Client: The target is the flagellar protein FliT from Cyanophyceae: MAKLTDETLTLIFQLLRQLAEGIEDASATEWLLFERYGETERTITELDELQSARERQRISYSRLNSILLTVLEAQPVASNAMLDLLAQAIEQASANLAGSNASIREIKEVWNLSS

The starting nanobody, numbered sequentially, is: QVQLQESGGGLVQAGGSLKLSCTASGLNLGTYILGWFRQIARKKREFVASIIWAVGYTNYLDSVKGRFIISRDDAKNTLYLQMNSLKPEDTAVYYCAAAEVSGGPYFERNYDYWGQGTQVTVSS

Structure prediction before any mutation:
């Protein structure tokens, strides 16, 4: 049986949930910044960064989910190569989530936004 | 109560080796990243290495890559740092730290738990 540990499975779903929340947060922050200040010379860099933060998290979510499903389908067990790809996807998701959340938080603070 | 406790620091000659240990208690490590940071005198702490506990994925500061090896023993809840080919510039207080996976491997501010630090001194 190609069994992931309960620990690893819990970690992956925690990351997927947090990525989903981060995508929503980036989208809501982008809308609020645009609604209040529009697209101007002062806001264009922030609007671009929010779009980038959303996209990085979306890509991480899709990749992590796709690799997870492939690992779960592998029989009798997932190969070491596939498990290495999963570990890499977990690290990339972790790094992208942290970086995106930091960018969103900074923009909210600079522009005094609340959602 | 969460505790991280380092050991294994000391004085070593340049080119030598040390192995640091960090024992974690009161924390379920499965959704954590454990890492080593160091503080060189009068400077900000800098990232040295990290490991995603559940899957064993590691990251290293470029200047220690190939010389330092981070590892863990899940049965003992213990993190290790094998430091080889030590240089005087590696002299620092080394800290064990833990972050939730959402905090990523590199951001010091996202590490919620810290050990007391252990001094490593590399003489020429």
């Amino acid at each position: 049986m190609a069994k992931l540990t309960d620990e690893t499975l819990t970690l992956i779903f925690q990351l997927l949930r947090q990525l989903a929340e981060g995508i929503e947060d980036a989208s809501a922050t982008e809308w609020l910044l645009f609604e209040r200040y529009g697209e101007t010379e002062r806001t264009i860099t922030e609007l671009d960064e929010l779009q980038s933060a959303r996209e990085r998290q979306r890509i991480s979510y899709s990749r992590l989910n796709s690799i997870l499903l492939t690992v779960l389908e592998a029989q009798p067990v997932a190969s070491n190569a596939m498990l290495d790809l999963l570990a890499q996807a977990i690290e990339q998701a972790s790094a992208n989530l942290a970086g995106s959340n930091a960018s969103i938080r900074e923009i909210k603070e600079v522009w005094n936004l609340s959602s | 109560q969460v505790q991280l406790q380092e050991s294994g620091g000391g004085l070593v000659q340049a080119g030598g080796s040390l192995k640091l240990s960090c024992t974690a208690s009161g924390l379920n490590l499965g959704t954590y990243i454990l890492g080593w940071f160091r503080q060189i005198a009068r400077k900000k702490r800098e990232f040295v290495a990290s490991i995603i506990w559940a899957v064993g994925y590691t990251n290293y500061l470029d200047s220690v890559k190939g010389r330092f090896i981070i590892s863990r023993d899940d049965a003992k809840n213990t993190l290790y740092l094998q430091m080889n080919s030590l240089k005087p510039e590696d002299t620092a207080v080394y800290y064990c730290a833990a972050a939730e996976v959402s905090g990523g491997p590199y951001f010091e501010r996202n590490y919620d738990y810290w050990g007391q630090g252990t001094q490593v001194t590399v003489s020429s």

Consultant: Every structure here is predicted, and each verdict on binding comes from computation on those structures rather than measurement.

Client: The first step pairs S102->V with G104->I in the binder's CDR3. What happens?

Consultant: Predicted affinity is much lower. Originally, S102 brushes the target's Q18, S94, L97 and A98, and G104 brushes its S94 and A98. The variant has no reliable placement. Added bulk may crowd the target's helix, but either replacement could be responsible.

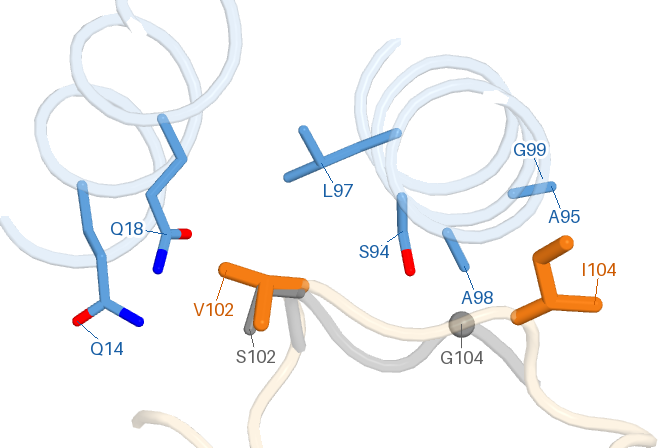
S102->V and G104->I overlaid on the earlier pose near Q18, S94, L97 and A98, with old side chains gray, new ones orange and target residues blue. Here and below, any dashes link polar atoms that lie close in one sampled model; the text follows the consensus of the predictions, so the two can differ.

Client: What about S102->T alone?

Consultant: Predicted affinity is higher, making this the reference. Where serine only grazed the surface, threonine packs against the target's Q14, Q18 and L97. It keeps the hydroxyl and adds a methyl, which probably fills a small gap. The binder's T31 also gains contact with target T10, and its F107 with target A102.

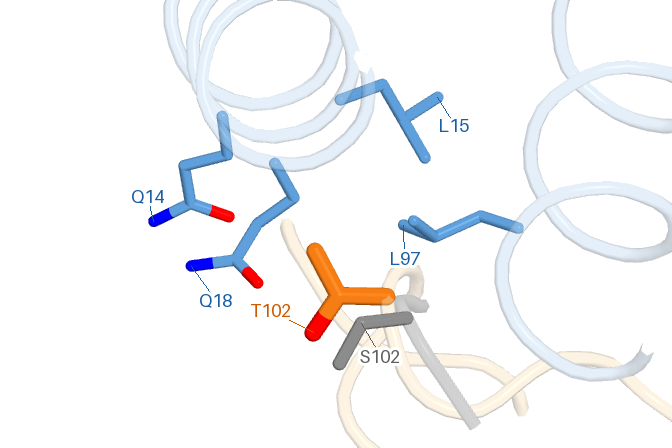
S102->T beside the target's Q14, L15, Q18 and L97.

Client: And T102->L?

Consultant: That gives much lower predicted affinity. Threonine's fit against the target's Q14, Q18 and L97 gives way to an uncertain binding position. Leucine is longer and lacks a hydroxyl, so it may be too large or too greasy for this partly polar spot.

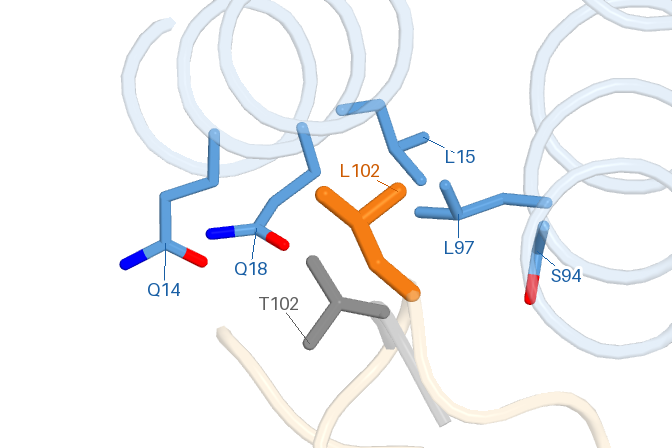
T102->L overlaid on the earlier pose near the target's Q14, Q18 and L97.

Client: How does Y57->V in CDR2 fare?

Consultant: Predicted affinity is lower, so tyrosine stays. Its ring lies across the target's A87, Q88 and E91, while valine reaches only A87 and E91. The binder's I52 also loses its packing with target I90. A broad side chain seems to cover this stretch of helix better.

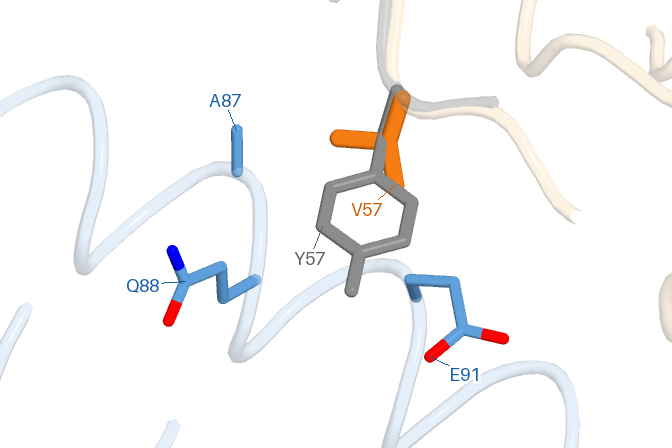
Y57->V beside the target's A87, Q88 and E91.

Client: What does T102->N do?

Consultant: It leaves predicted affinity far below the reference, with no dependable complex to inspect. Asparagine is polar, but its amide reaches farther than threonine and offers no methyl for the target's Q14, Q18 and L97. Taken with leucine, this suggests that compact shape matters more than polarity alone.

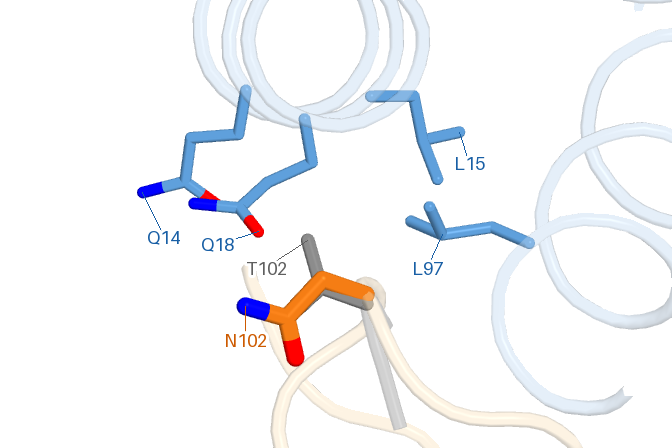
T102->N overlaid on the earlier pose near the target's Q14, Q18 and L97.

Client: And F107->R in CDR3?

Consultant: Predicted affinity is much lower. Phenylalanine rests on the target's A98, G99 and A102, whose small size leaves a flat surface for a ring. With arginine, the binder has no convincing position. One possible cause is the positive charge arriving near the target's R105.

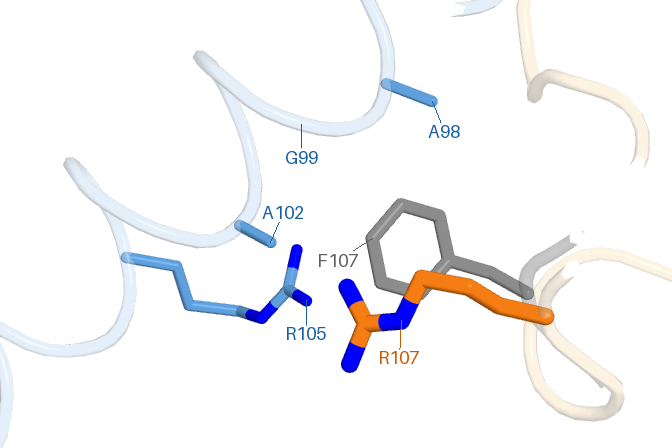
F107->R overlaid on the earlier pose near the target's A98, G99, A102 and R105.

Client: What comes of A99->V together with F107->Y?

Consultant: The pair has higher predicted affinity, and both replacements enter the reference. The binder's residue 99 makes no steady target contact as alanine or valine. Tyrosine keeps the ring on target A98 and G99 but loses A102. These contacts don't explain the gain, and neither replacement can be credited alone.

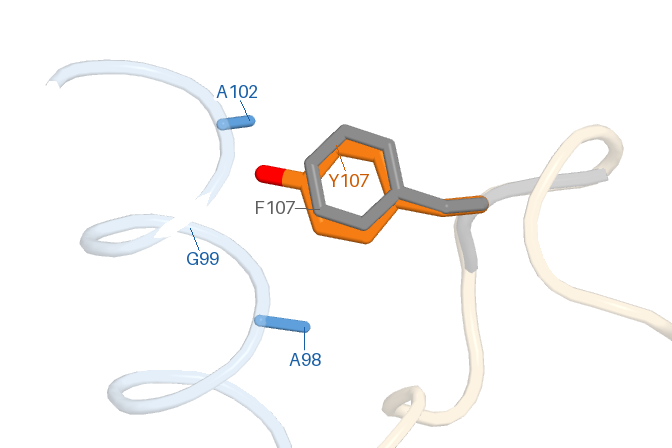
F107->Y beside the target's A98, G99 and A102.

Client: What about G104->L?

Consultant: Predicted affinity ends up much lower. Glycine lightly touches the target's S94 and A98, whereas the leucine variant cannot be placed reliably. The loop may pass too close to the helix to fit a side chain, or need a backbone bend that glycine adopts most easily.

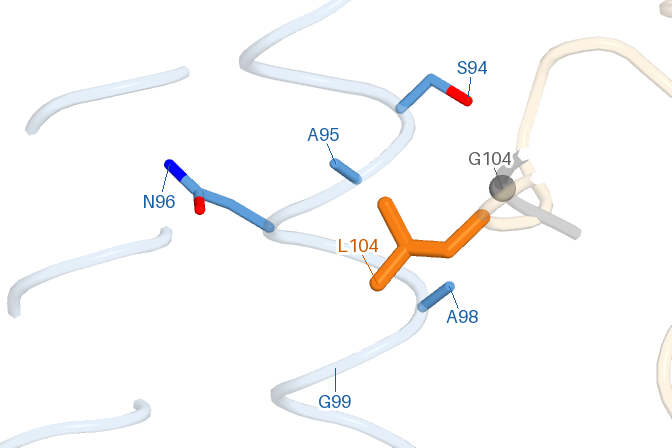
G104->L overlaid on the earlier pose near the target's S94, A95 and A98.

Client: And V101->P in the same loop?

Consultant: Much lower predicted affinity follows. Valine packs against the target's L11 and L15, and its backbone hydrogen-bonds to target S94. No trustworthy complex emerges with proline. It restricts the backbone and has no amide hydrogen to donate, so it could disturb both the packing and the bond.

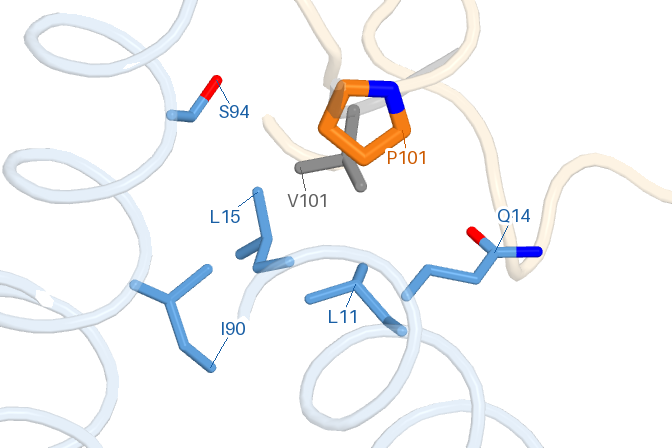
V101->P overlaid on the earlier pose near the target's L11, L15 and S94.

Client: How does R109->E in CDR3 compare?

Consultant: Predicted affinity is higher, and the reference now carries E109. The binder's arginine sat near the target's R105, bringing positive charges together. Glutamate makes no steady target contact, so the gain probably reflects relief of repulsion rather than a new salt bridge. The binder's N59 loses some packing against target E91, though their hydrogen bond remains.

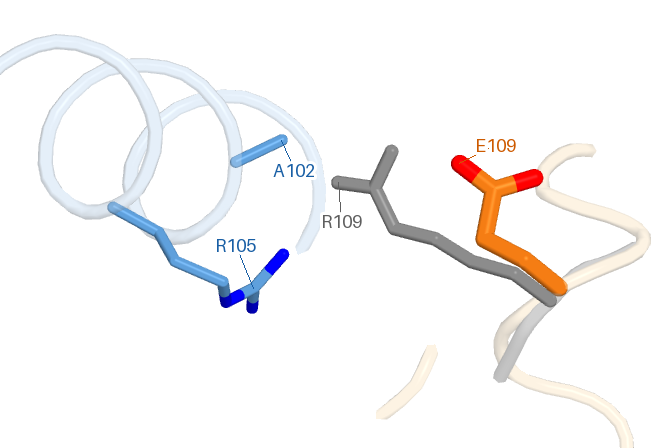
R109->E near the target's A102 and R105.

Client: What happens with G104->D?

Consultant: Predicted affinity is far lower. Glycine's light touch on the target's S94 and A98 is replaced by an unresolved binding position. Aspartate is short, but it still needs room, and burying its charge against the helix would probably add a cost.

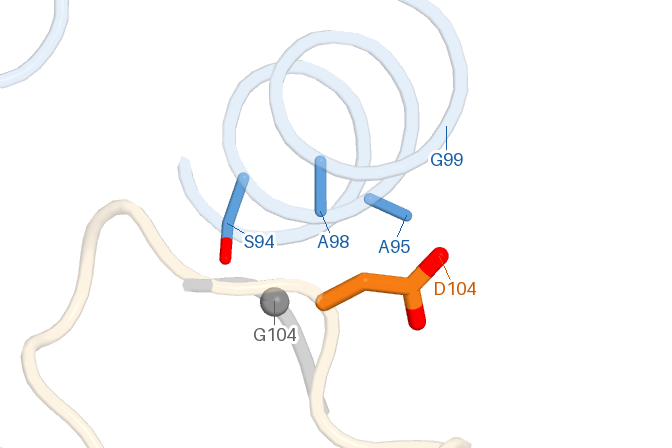
G104->D overlaid on the earlier pose near the target's S94, A95 and A98.

Client: And G30->L in CDR1 with G103->S in CDR3?

Consultant: Together they give much lower predicted affinity. G30 grazed the target's E7 and L11, and leucine now packs on E7. Residue 103 only brushes target A98 either way, while the binder's G104 gains a backbone hydrogen bond to target S94. However, the binder's T31 loses its packing on target T10, L11 and Q14. That loss may outweigh the gains, though it can't be assigned to one replacement.

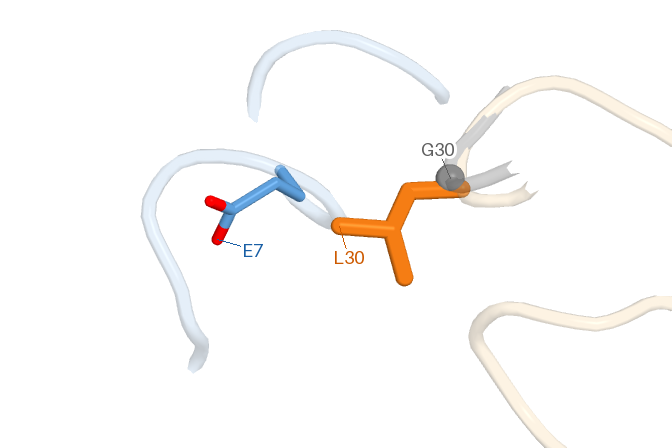
G30->L beside the target's E7.

Client: What about Y57->R with V101->G?

Consultant: Predicted affinity is much lower, with no credible placement. The binder gives up both the ring covering target A87, Q88 and E91 and the valine against target L11 and L15. Arginine could in principle pair with E91, but glycine leaves the leucines uncovered. The effects can't be separated here.

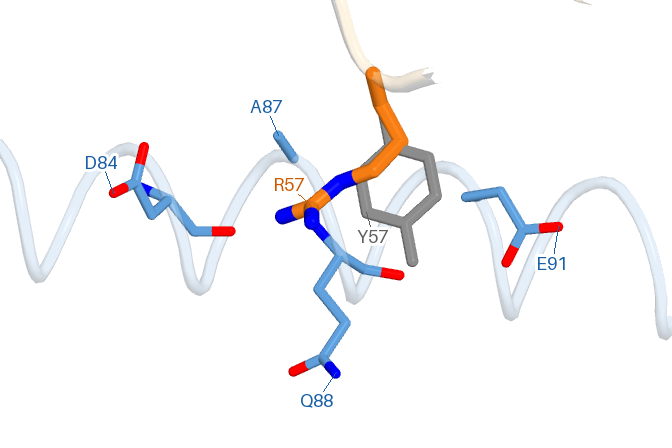
Y57->R overlaid on the earlier pose near the target's D84, A87, Q88 and E91.

Client: How does Y106->L in CDR3 do?

Consultant: It has lower predicted affinity, so Y106 is kept. Tyrosine only skims the target's E91 and A95, and leucine has no steady target contact. So small a change hardly explains the result, though the ring may also support the loop's shape.

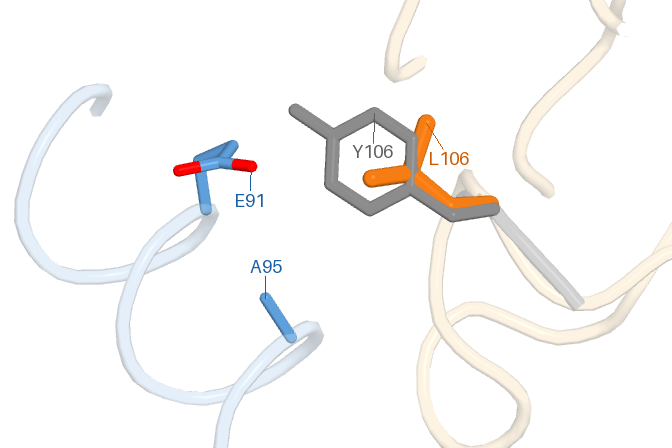
Y106->L near the target's E91 and A95.

Client: And Y107->H?

Consultant: Predicted affinity is about the same, and the reference keeps tyrosine. Histidine still packs on the target's A98 but loses G99. The smaller ring appears to be enough.

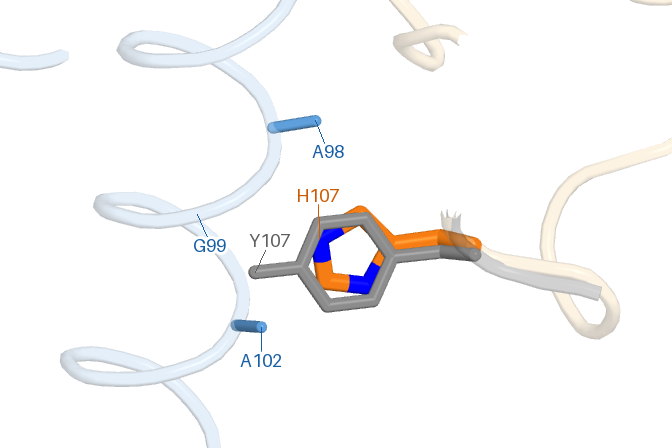
Y107->H beside the target's A98, G99 and A102.

Client: What does G104->E give?

Consultant: Predicted affinity is much lower, and the binder's position is again uncertain. Glutamate holds its charge farther from the backbone than aspartate, but that doesn't help. The likely difficulty remains fitting a side chain where glycine skims the target's S94 and A98.

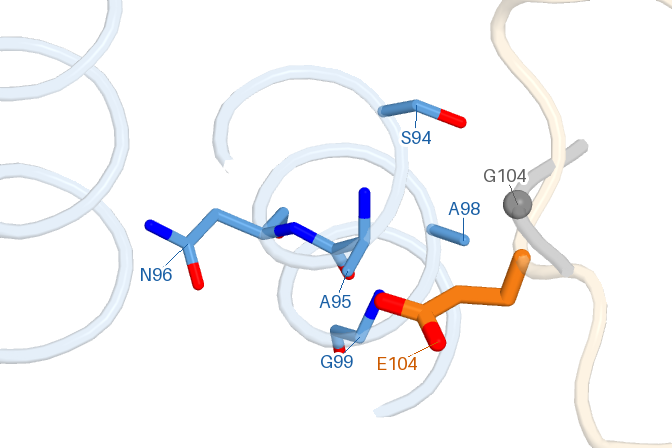
G104->E overlaid on the earlier pose near the target's S94, A95 and A98.

Client: And Y107->E?

Consultant: Predicted affinity is essentially unchanged, so tyrosine remains. Glutamate only grazes the target's A98 and loses G99, while the binder's N59 regains packing on target E91. A ring therefore seems dispensable here. Negative charge near the target's R105 may offset the lost packing, which would fit arginine's poor result, although no salt bridge appears.

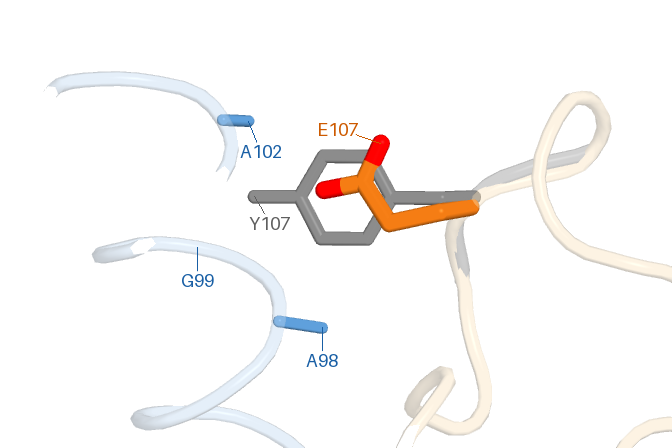
Y107->E beside the target's A98, G99 and A102.

Client: What about G104->K?

Consultant: Predicted affinity is much lower, with no reliable complex. Lysine fares like the acidic and hydrophobic side chains tried in place of the glycine next to target S94 and A98. That points to space or backbone shape more than charge.

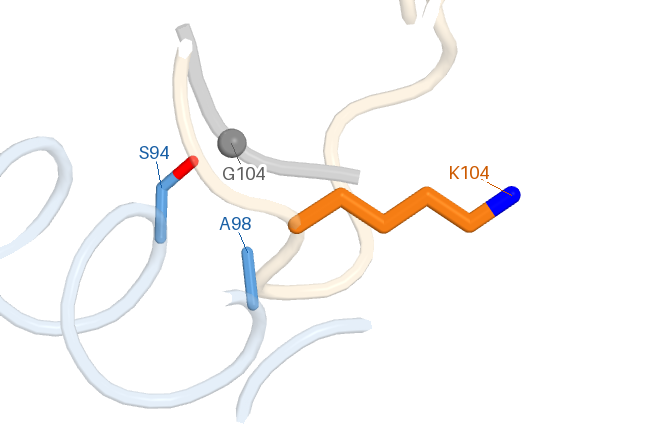
G104->K overlaid on the earlier pose near the target's S94 and A98.

Client: Which design comes out best overall?

Consultant: The one carrying A99->V, S102->T, F107->Y and R109->E. Its predicted affinity is much higher than the starting nanobody's, and its interface is modelled with confidence.

Its sequence is: QVQLQESGGGLVQAGGSLKLSCTASGLNLGTYILGWFRQIARKKREFVASIIWAVGYTNYLDSVKGRFIISRDDAKNTLYLQMNSLKPEDTAVYYCAAVEVTGGPYYEENYDYWGQGTQVTVSS

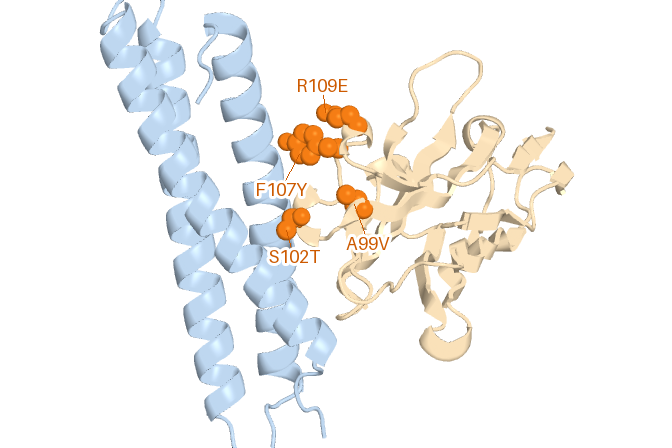
The final complex, with the target pale blue, the binder pale orange and side chains that differ from the start as orange spheres.

Client: What does this target want from a binder?

Consultant: The predictions favor close coverage of two helical stretches, the target's E7 to Q18 and A87 to A102. In CDR3, they favor hydrophobic V101 against target L11 and L15, with its backbone bonded to S94, and compact T102 against target Q14, Q18 and L97. Glycine is preferred at binder position 104, and tyrosine over leucine at 106, while P105 rests on target A95. Binder position 107 accepts tyrosine, histidine or glutamate, and glutamate is preferred to arginine at 109.

In CDR2, the predictions favor the broad Y57 ring over target A87, Q88 and E91. The binder's I52 and V55 pack alongside it, and N59 hydrogen-bonds to target E91, though those positions are not varied. In CDR1, T31's packing on target T10, L11 and Q14 looks worth preserving.

They argue against proline at binder position 101, leucine or asparagine at 102, a side chain at 104, and positive charge near the target's R105.